The target is the bacterio-opsin activator HTH domain-containing protein from Halobacteriales.

Target sequence: MSVIATVAVEADQFELGEVLHTDHDLRVDLTQFVPIDRTLAPYFWVEDDGTDALEADVRNDPRVEELTALDGVVGHTLYRIEWTQGIDGLLAALADHEIMVERGVGTNSTWLFRLRGASRDALSKFQNDCIEKGITIEIRRVIDNPDDPDGNRFELTPKQHEAVTVALESGYFDVPREASLTELAEKVGISRQAYSRRLNRGLRGLLLNTLGGDGLSSMLRGPEE

Starting minibinder: SNRFKIYYYLKGAGYSEEQAEALAAIIEYASKYERELFREVVEIAKERTKSEELKKFLESLLS

A model of the two together, with the target as the first chain:
Amino acid sequence: MSVIATVAVEADQFELGEVLHTDHDLRVDLTQFVPIDRTLAPYFWVEDDGTDALEADVRNDPRVEELTALDGVVGHTLYRIEWTQGIDGLLAALADHEIMVERGVGTNSTWLFRLRGASRDALSKFQNDCIEKGITIEIRRVIDNPDDPDGNRFELTPKQHEAVTVALESGYFDVPREASLTELAEKVGISRQAYSRRLNRGLRGLLLNTLGGDGLSSMLRGPEE
Amino acid sequence: SNRFKIYYYLKGAGYSEEQAEALAAIIEYASKYERELFREVVEIAKERTKSEELKKFLESLLS
Repeated sequence: MSVIATVAVEADQFELGEVLHTDHDLRVDLTQFVPIDRTLAPYFWVEDDGTDALEADVRNDPRVEELTALDGVVGHTLYRIEWTQGIDGLLAALADHEIMVERGVGTNSTWLFRLRGASRDALSKFQNDCIEKGITIEIRRVIDNPDDPDGNRFELTPKQHEAVTVALESGYFDVPREASLTELAEKVGISRQAYSRRLNRGLRGLLLNTLGGDGLSSMLRGPEE
Repeated sequence: SNRFKIYYYLKGAGYSEEQAEALAAIIEYASKYERELFREVVEIAKERTKSEELKKFLESLLS
């Protein structure tokens, strides 16, 4: 049975966090990867307008073999980093214990990782390995059997998101209510019963993602969402 | 009153003012008018966290 854990790590505890340190407000989005090879670095997005200074500092770090800037979208640049030697203790510990990184987000100070392990034992051995390496991690959340779709949704489906958004914009959640389910269903183009079910599922997902979430979604979506 | 607690919790979790306002309204609505769903979610959220502070906050939303 697999497990998901959310862990916090200070930026000064691992090489990627140290290398990306900057005086600017920094937000890094680490794409999903499996750390099979200690020399591979994940692809990562950087949200910042001042990336020229970041690139110079990273390329001058003796731990960095190459920093490749790939194309991006407005306000975000995608990078790939290659290390001069085998990667440091955090990535090594992840690889040694076969821990997949599903998502990572970081700032100048704190990084959050969503980790998937084959078992709680694998996560415990990973944590012990980090301790032996002098890496402090804080486990914030653990979810057993994360493949249960109702118990582990981190995002609404596009249709659920639409249903909740239409309801919000139409005043359905207002007091007094400014729209009926029939009116909302007509806007979406489905039956009232189908809309009601979709809205209820969307509400459940939204509540779980906000009240039961791991904090990564709010960091990733930021102000532009 | 739960509206303000939820809003500031969401702001602390990194949501923008606009996001926190909209989400707080929806979550407050659920706490009043979708009570069975809301209680189910709060219990799940309490089971997911290692933070005693967050557990106390979540329990306060049920009262």

All structures and binding effects described here are computed predictions, not measurements.

## Trial 1

Problem: Does Q19W/Y29M/R48K do anything to the starting design's predicted binding?

Solution: Yes, it weakens it greatly, so the start remains the running best. Binder Tyr29 had packed against target Tyr172 and Phe173, and binder Arg48 had hydrogen-bonded to the backbone of target Gly212, while binder Gln19 hardly participated. Losing the ring or the arginine may be responsible, but the variant cannot be placed reliably.

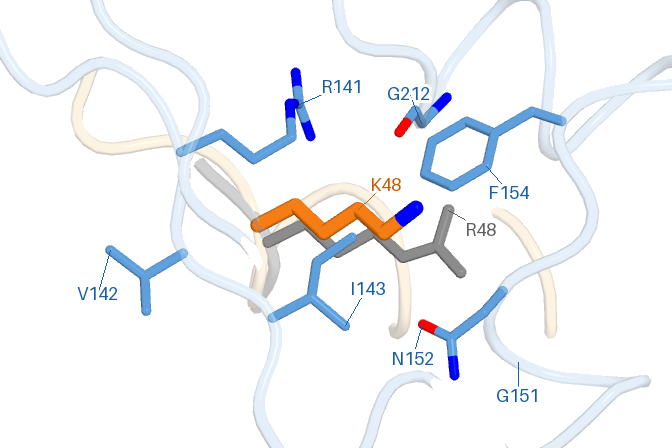
R48K near target Arg141, Ile143 and Gly212, with the old side chain gray, the new one orange and target residues blue. In every panel, a dashed line is a polar contact in that particular model; the text counts only contacts that most of the models share.

## Trial 2

Problem: Does Y29Q/E34R/A45H tighten or loosen the modelled complex?

Solution: It loosens it severely and is discarded. Binder Glu34 and Ala45 only grazed the target, so the ring of binder Tyr29 is again a suspect. With no dependable pose, harm from the larger arginine and histidine cannot be excluded.

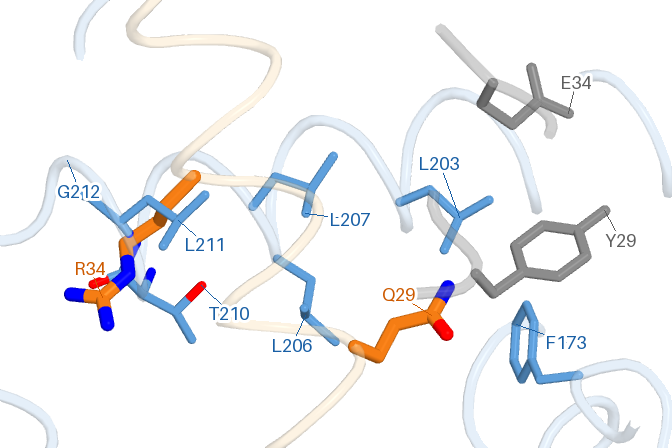
Y29Q/E34R, shown with target Phe173, Leu203 and Leu207.

## Trial 3

Problem: After Y9F/Q19T/A25K, is the binder predicted to bind more or less avidly?

Solution: More avidly, it seems, and this becomes the running best. In a shifted pose, binder Phe9, lacking tyrosine's hydroxyl, settles against target Leu211. Binder Thr19 hydrogen-bonds to target Asp150. Binder Lys25 reaches where alanine did not, lying against target Phe173 and forming a salt bridge with Asp174. Any of these could supply the gain.

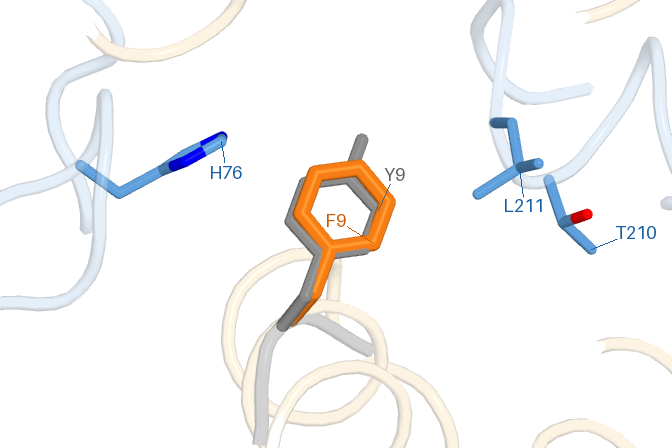
Y9F beside target His76, Thr210 and Leu211.

## Trial 4

Problem: Does G12W/Y29D/F38M affect the new running best's computed binding at all?

Solution: Yes, it weakens it sharply and is dropped. Aspartate probably cannot replace the ring of binder Tyr29 against target Tyr172 and Phe173. However, binder Phe38 had also covered target Leu207 and Leu211, and binder Trp12 adds considerable bulk. The variant's placement is too uncertain to separate these causes.

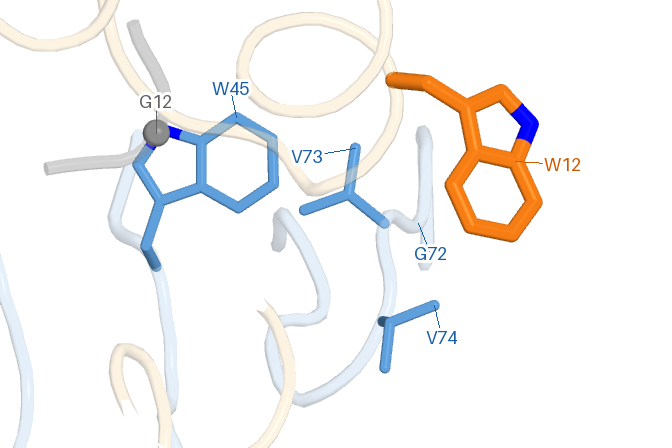
G12W near target Trp45, Val73 and Val74.

## Trial 5

Problem: In the model, does N2L/F9Y/E52P tighten or loosen the complex?

Solution: It loosens it greatly, and the running best stands. Binder Tyr9 hydrogen-bonds to the backbone of target Thr210 but leaves target Leu211, perhaps a poor exchange. Binder Pro52 loses a backbone hydrogen bond to target Asp49 and may disturb its own helix. Binder position 2 has no stable contact either way.

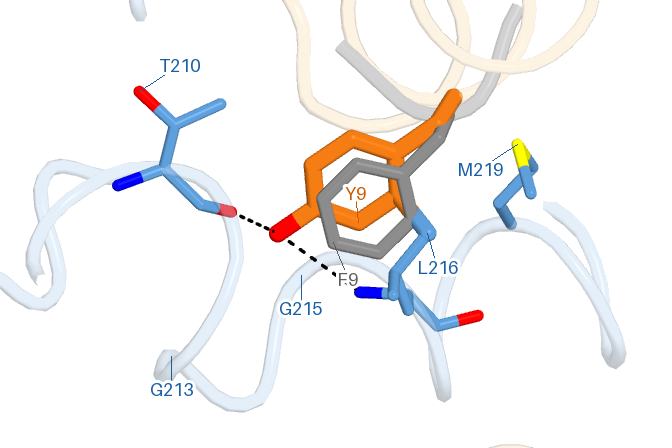
F9Y with target Thr210, Leu216 and Met219.

## Trial 6

Problem: After L23I/E34Q/E53Y, is binding expected to be more or less avid?

Solution: Less avid, it seems, so none is kept. Binder Gln34 gains a hydrogen bond to target Asn200, and binder Tyr53 meets target Leu220. Yet binder Ile23 loses leucine's contact with target Thr210, and binder Lys50 its salt bridge with target Asp25. These mixed changes offer no clear explanation.

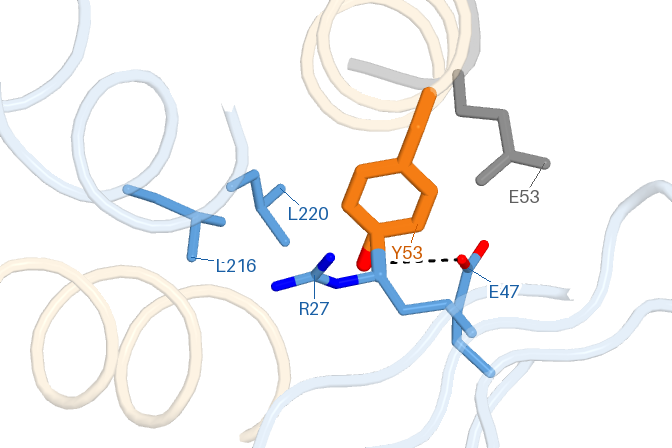
E53Y near target Arg27, Glu47 and Leu220.

## Trial 7

Problem: Does F9Q/L10A/L58F do anything to predicted binding?

Solution: Yes, it weakens it greatly and is rejected. In the binder's first helix, polar Gln9 leaves target Leu211 for Leu220, and small Ala10 no longer reaches target Thr210. Binder Phe58 still touches target Leu211 as leucine did, so lost packing by the first helix is the likelier cause.

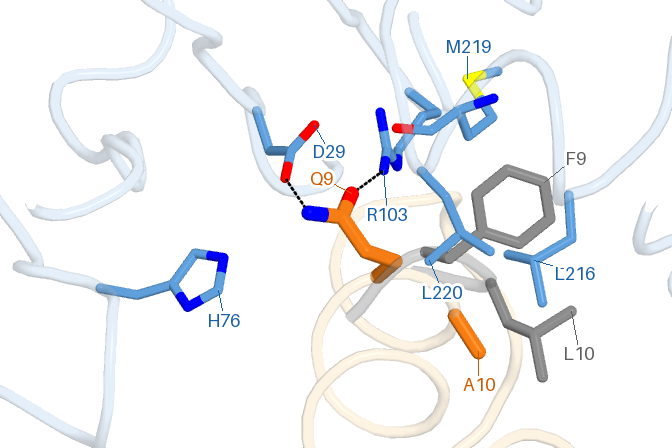
F9Q/L10A with target Leu216, Met219 and Leu220.

## Trial 8

Problem: Does L23I/V41A/L54K tighten or loosen the computed complex?

Solution: Neither; the modelled complex is about as tight, and the running best stays. Binder Ile23 gives up target Leu206, and binder Ala41 gives up target Leu208. New hydrogen bonds from binder Lys54 and Arg48, to the target backbone at Leu211 and Leu208 respectively, may compensate.

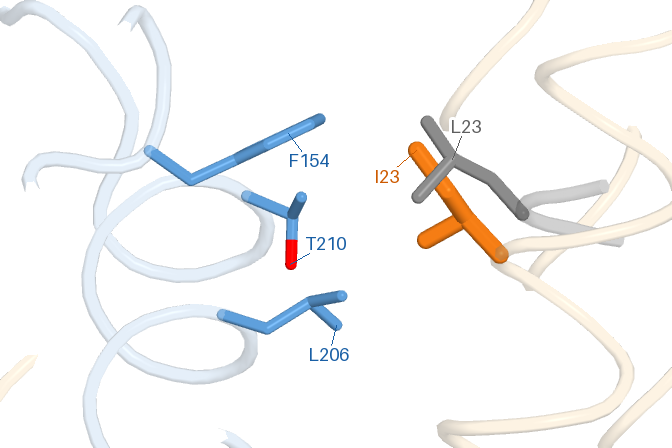
L23I beside target Phe154, Leu206 and Thr210.

## Trial 9

Problem: After E34K/L37E/E53D, does the modelled binder hold on more or less avidly?

Solution: Less avidly, it seems, and the edits are dropped. Binder Leu37 had rested on target Leu203, Arg204 and Leu207, whereas glutamate makes no lasting contact. A charge probably suits this largely nonpolar patch poorly. Binder Lys34 adds a hydrogen bond to target Asn200, apparently too little to compensate, and binder Asp53 remains peripheral.

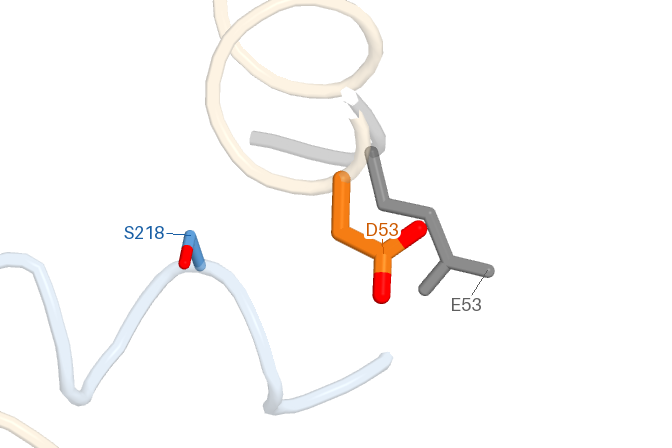
E53D near target Ser218.

## Trial 10

Problem: Does G12A/I26L/A30G change computed binding at all?

Solution: Yes, it weakens it severely and is set aside. Binder Leu26 keeps target Phe173 but loses isoleucine's contacts with Leu168 and Leu206. Binder Gly30 lacks the methyl that touched target Leu207, and glycine tends to destabilize helices. These losses plausibly outweigh the new contact between binder Ala12 and target Trp45.

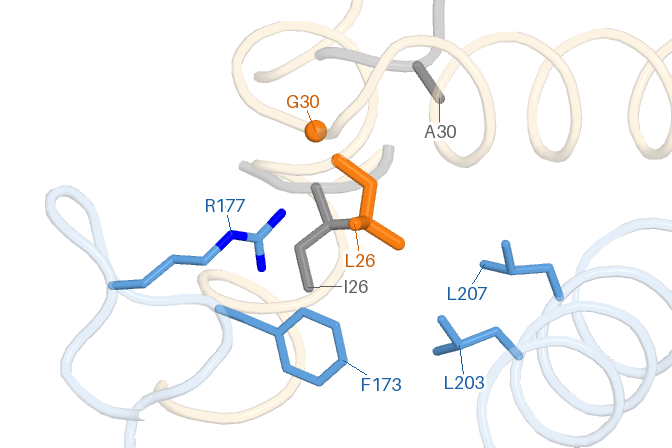
I26L/A30G with target Phe173, Arg177 and Leu207.

## Trial 11

Problem: In the model, does I26W/A30W/R48Q tighten or loosen the complex?

Solution: It loosens it greatly, leaving the running best unchanged. Binder Ile26 and Ala30 had fitted against target Leu168, Phe173, Leu206 and Leu207, where two tryptophans probably lack room. Replacing binder Arg48 may also cost its bond to target Gly212. No trustworthy pose emerges to check either idea.

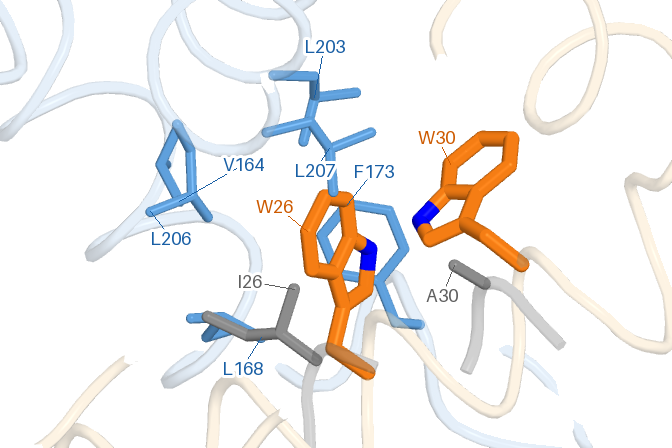
I26W/A30W among target Leu168, Phe173, Leu206 and Leu207.

## Trial 12

Problem: After T19S/A45L/R48I, is predicted binding more or less avid?

Solution: Far less avid, it seems, and nothing is carried forward. Binder Ile48 cannot donate arginine's hydrogen bond to target Gly212, and binder Ser19 lets go of target Asp150. Binder Leu45 reaches target Leu211, but the pose moves, and binder Tyr15 and Leu23 leave target Phe154. Every replacement of binder Arg48 so far accompanies a large loss, suggesting that it matters, though none isolates it.

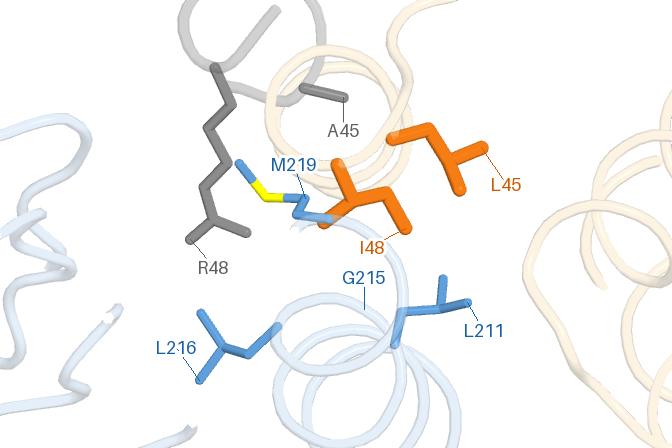
A45L/R48I near target Leu211, Leu216 and Met219.

## Trial 13

Problem: Does Y15W/Y33V/E40Y do anything to modelled binding?

Solution: Yes, it weakens it and is discarded. Binder Trp15 spreads onto target Asp150 and Thr210, but binder Val33 falls short of target Val175, which tyrosine touched. Binder Tyr40 cannot keep glutamate's salt bridge with target Arg204. The larger ring apparently fails to repay those losses.

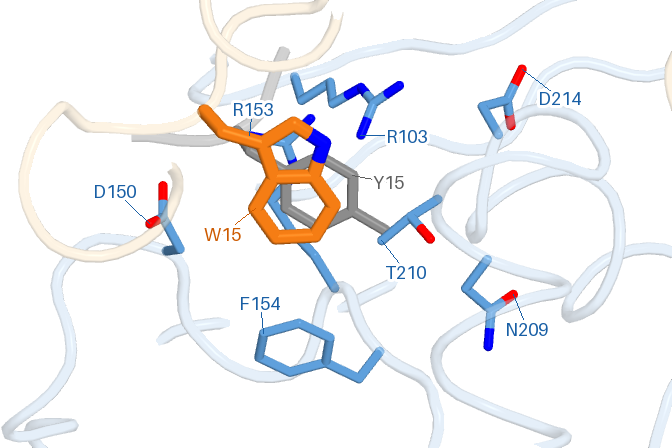
Y15W beside target Asp150, Arg153, Phe154 and Thr210.

## Trial 14

Problem: Is F9R/G12A/E40K predicted to tighten or loosen the complex?

Solution: It loosens it, and the running best holds. Binder Arg9 gives up phenylalanine's packing against target Leu211, while binder Lys40 reverses the charge that paired with target Arg204. Both positive charges seem mismatched to these sites. Binder Ala12 only brushes the target.

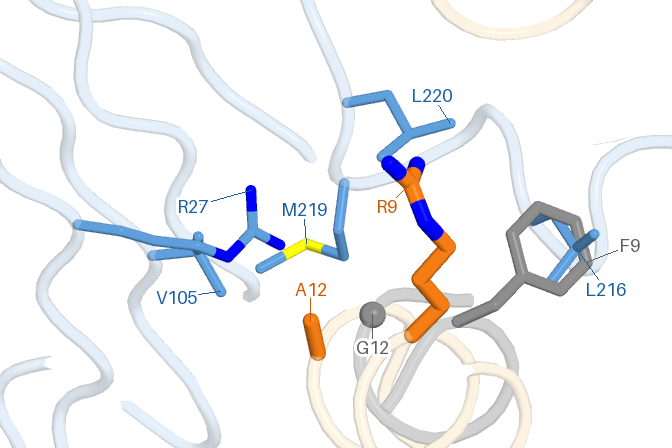
F9R/G12A with target Leu216, Met219 and Leu220.

## Trial 15

Problem: After F9P/Y15F/L58Y, is the binder expected to bind more or less avidly?

Solution: Far less avidly, it seems, so the edits are rejected. Binder Pro9 leaves target Leu211 and may distort the first helix. Binder Tyr58 swaps packing against that leucine for a hydrogen bond to its backbone, and binder Phe38 loses target Leu207 and Leu211. Binder Phe15 retains its neighbours, so the loss probably centres on the target's leucine patch.

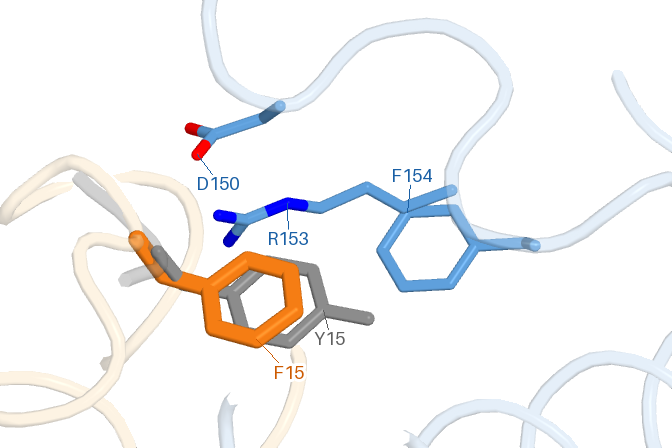
Y15F beside target Asp150, Arg153 and Phe154.

## Trial 16

Problem: Does G12A/T19A/Y29W affect predicted binding at all?

Solution: Yes, it strengthens it, and this becomes the running best. Binder Trp29 stays against target Tyr172 and Phe173 without tyrosine's hydrogen bonds, suggesting that aromatic surface matters more here. Binder Ala12 and Ala19 make no stable contact, so the bond to target Asp150 appears dispensable. As the pose shifts, binder Ala13 and Tyr15 engage target Ser218, and binder Lys25 adds packing against target Asp174. No single edit can take the credit.

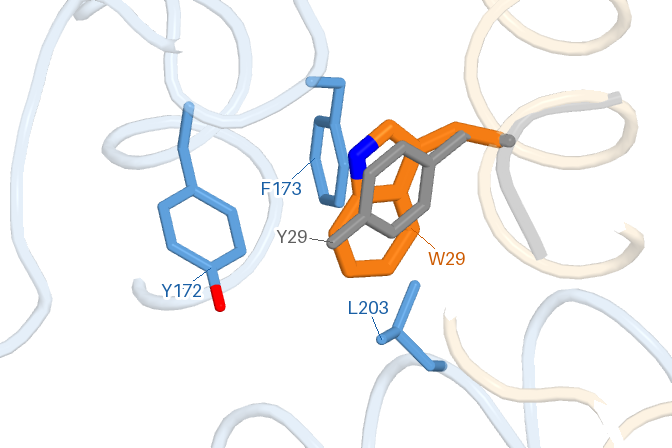
Y29W beside target Tyr172, Phe173 and Leu203.

## What the target wants

The overall best combines trials 3 and 16. It differs from the start by Y9F/G12A/Q19A/A25K/Y29W and is predicted to bind far better, with a confidently modelled interface.

Final sequence: SNRFKIYYFLKAAGYSEEAAEALAKIIEWASKYERELFREVVEIAKERTKSEELKKFLESLLS

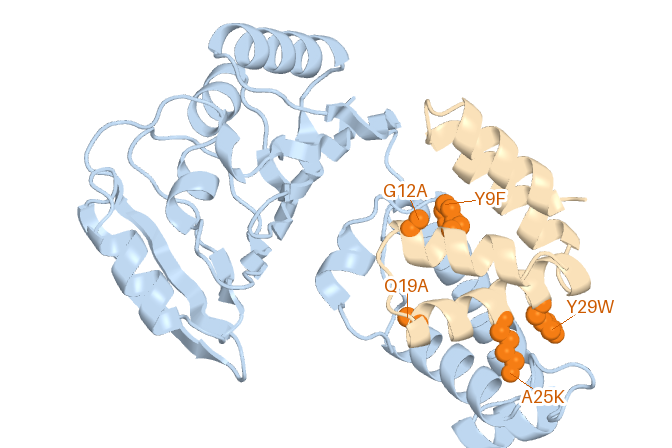
The final complex, with the target pale blue, the binder pale orange and side chains that differ from the start as orange spheres.

Because edits came in groups, the preferences at individual positions are inferences. The predictions favor nonpolar cover for the target helix from Leu203 to Leu211, supplied by binder Phe9, Leu10, Leu23, Ile26, Ile27, Leu37, Phe38 and Leu58, with a small alanine at binder position 30. They also favor an aromatic ring at binder position 29 against target Tyr172 and Phe173, and binder Tyr33 against target Val175.

Around this core, they favor complementary charges, pairing binder Lys25 with target Asp174 and binder Glu40 with target Arg204, along with binder Arg48 bonding to the target backbone. Alanine suffices at binder positions 12 and 19.

The predictions disfavor polar residues or proline at binder position 9, nonaromatic residues at 29, a negative charge at 37, and replacing Glu40 or Arg48. Reshaping the binder's Ile26 and Ala30 pair also fares badly, whether it is made smaller or bulkier.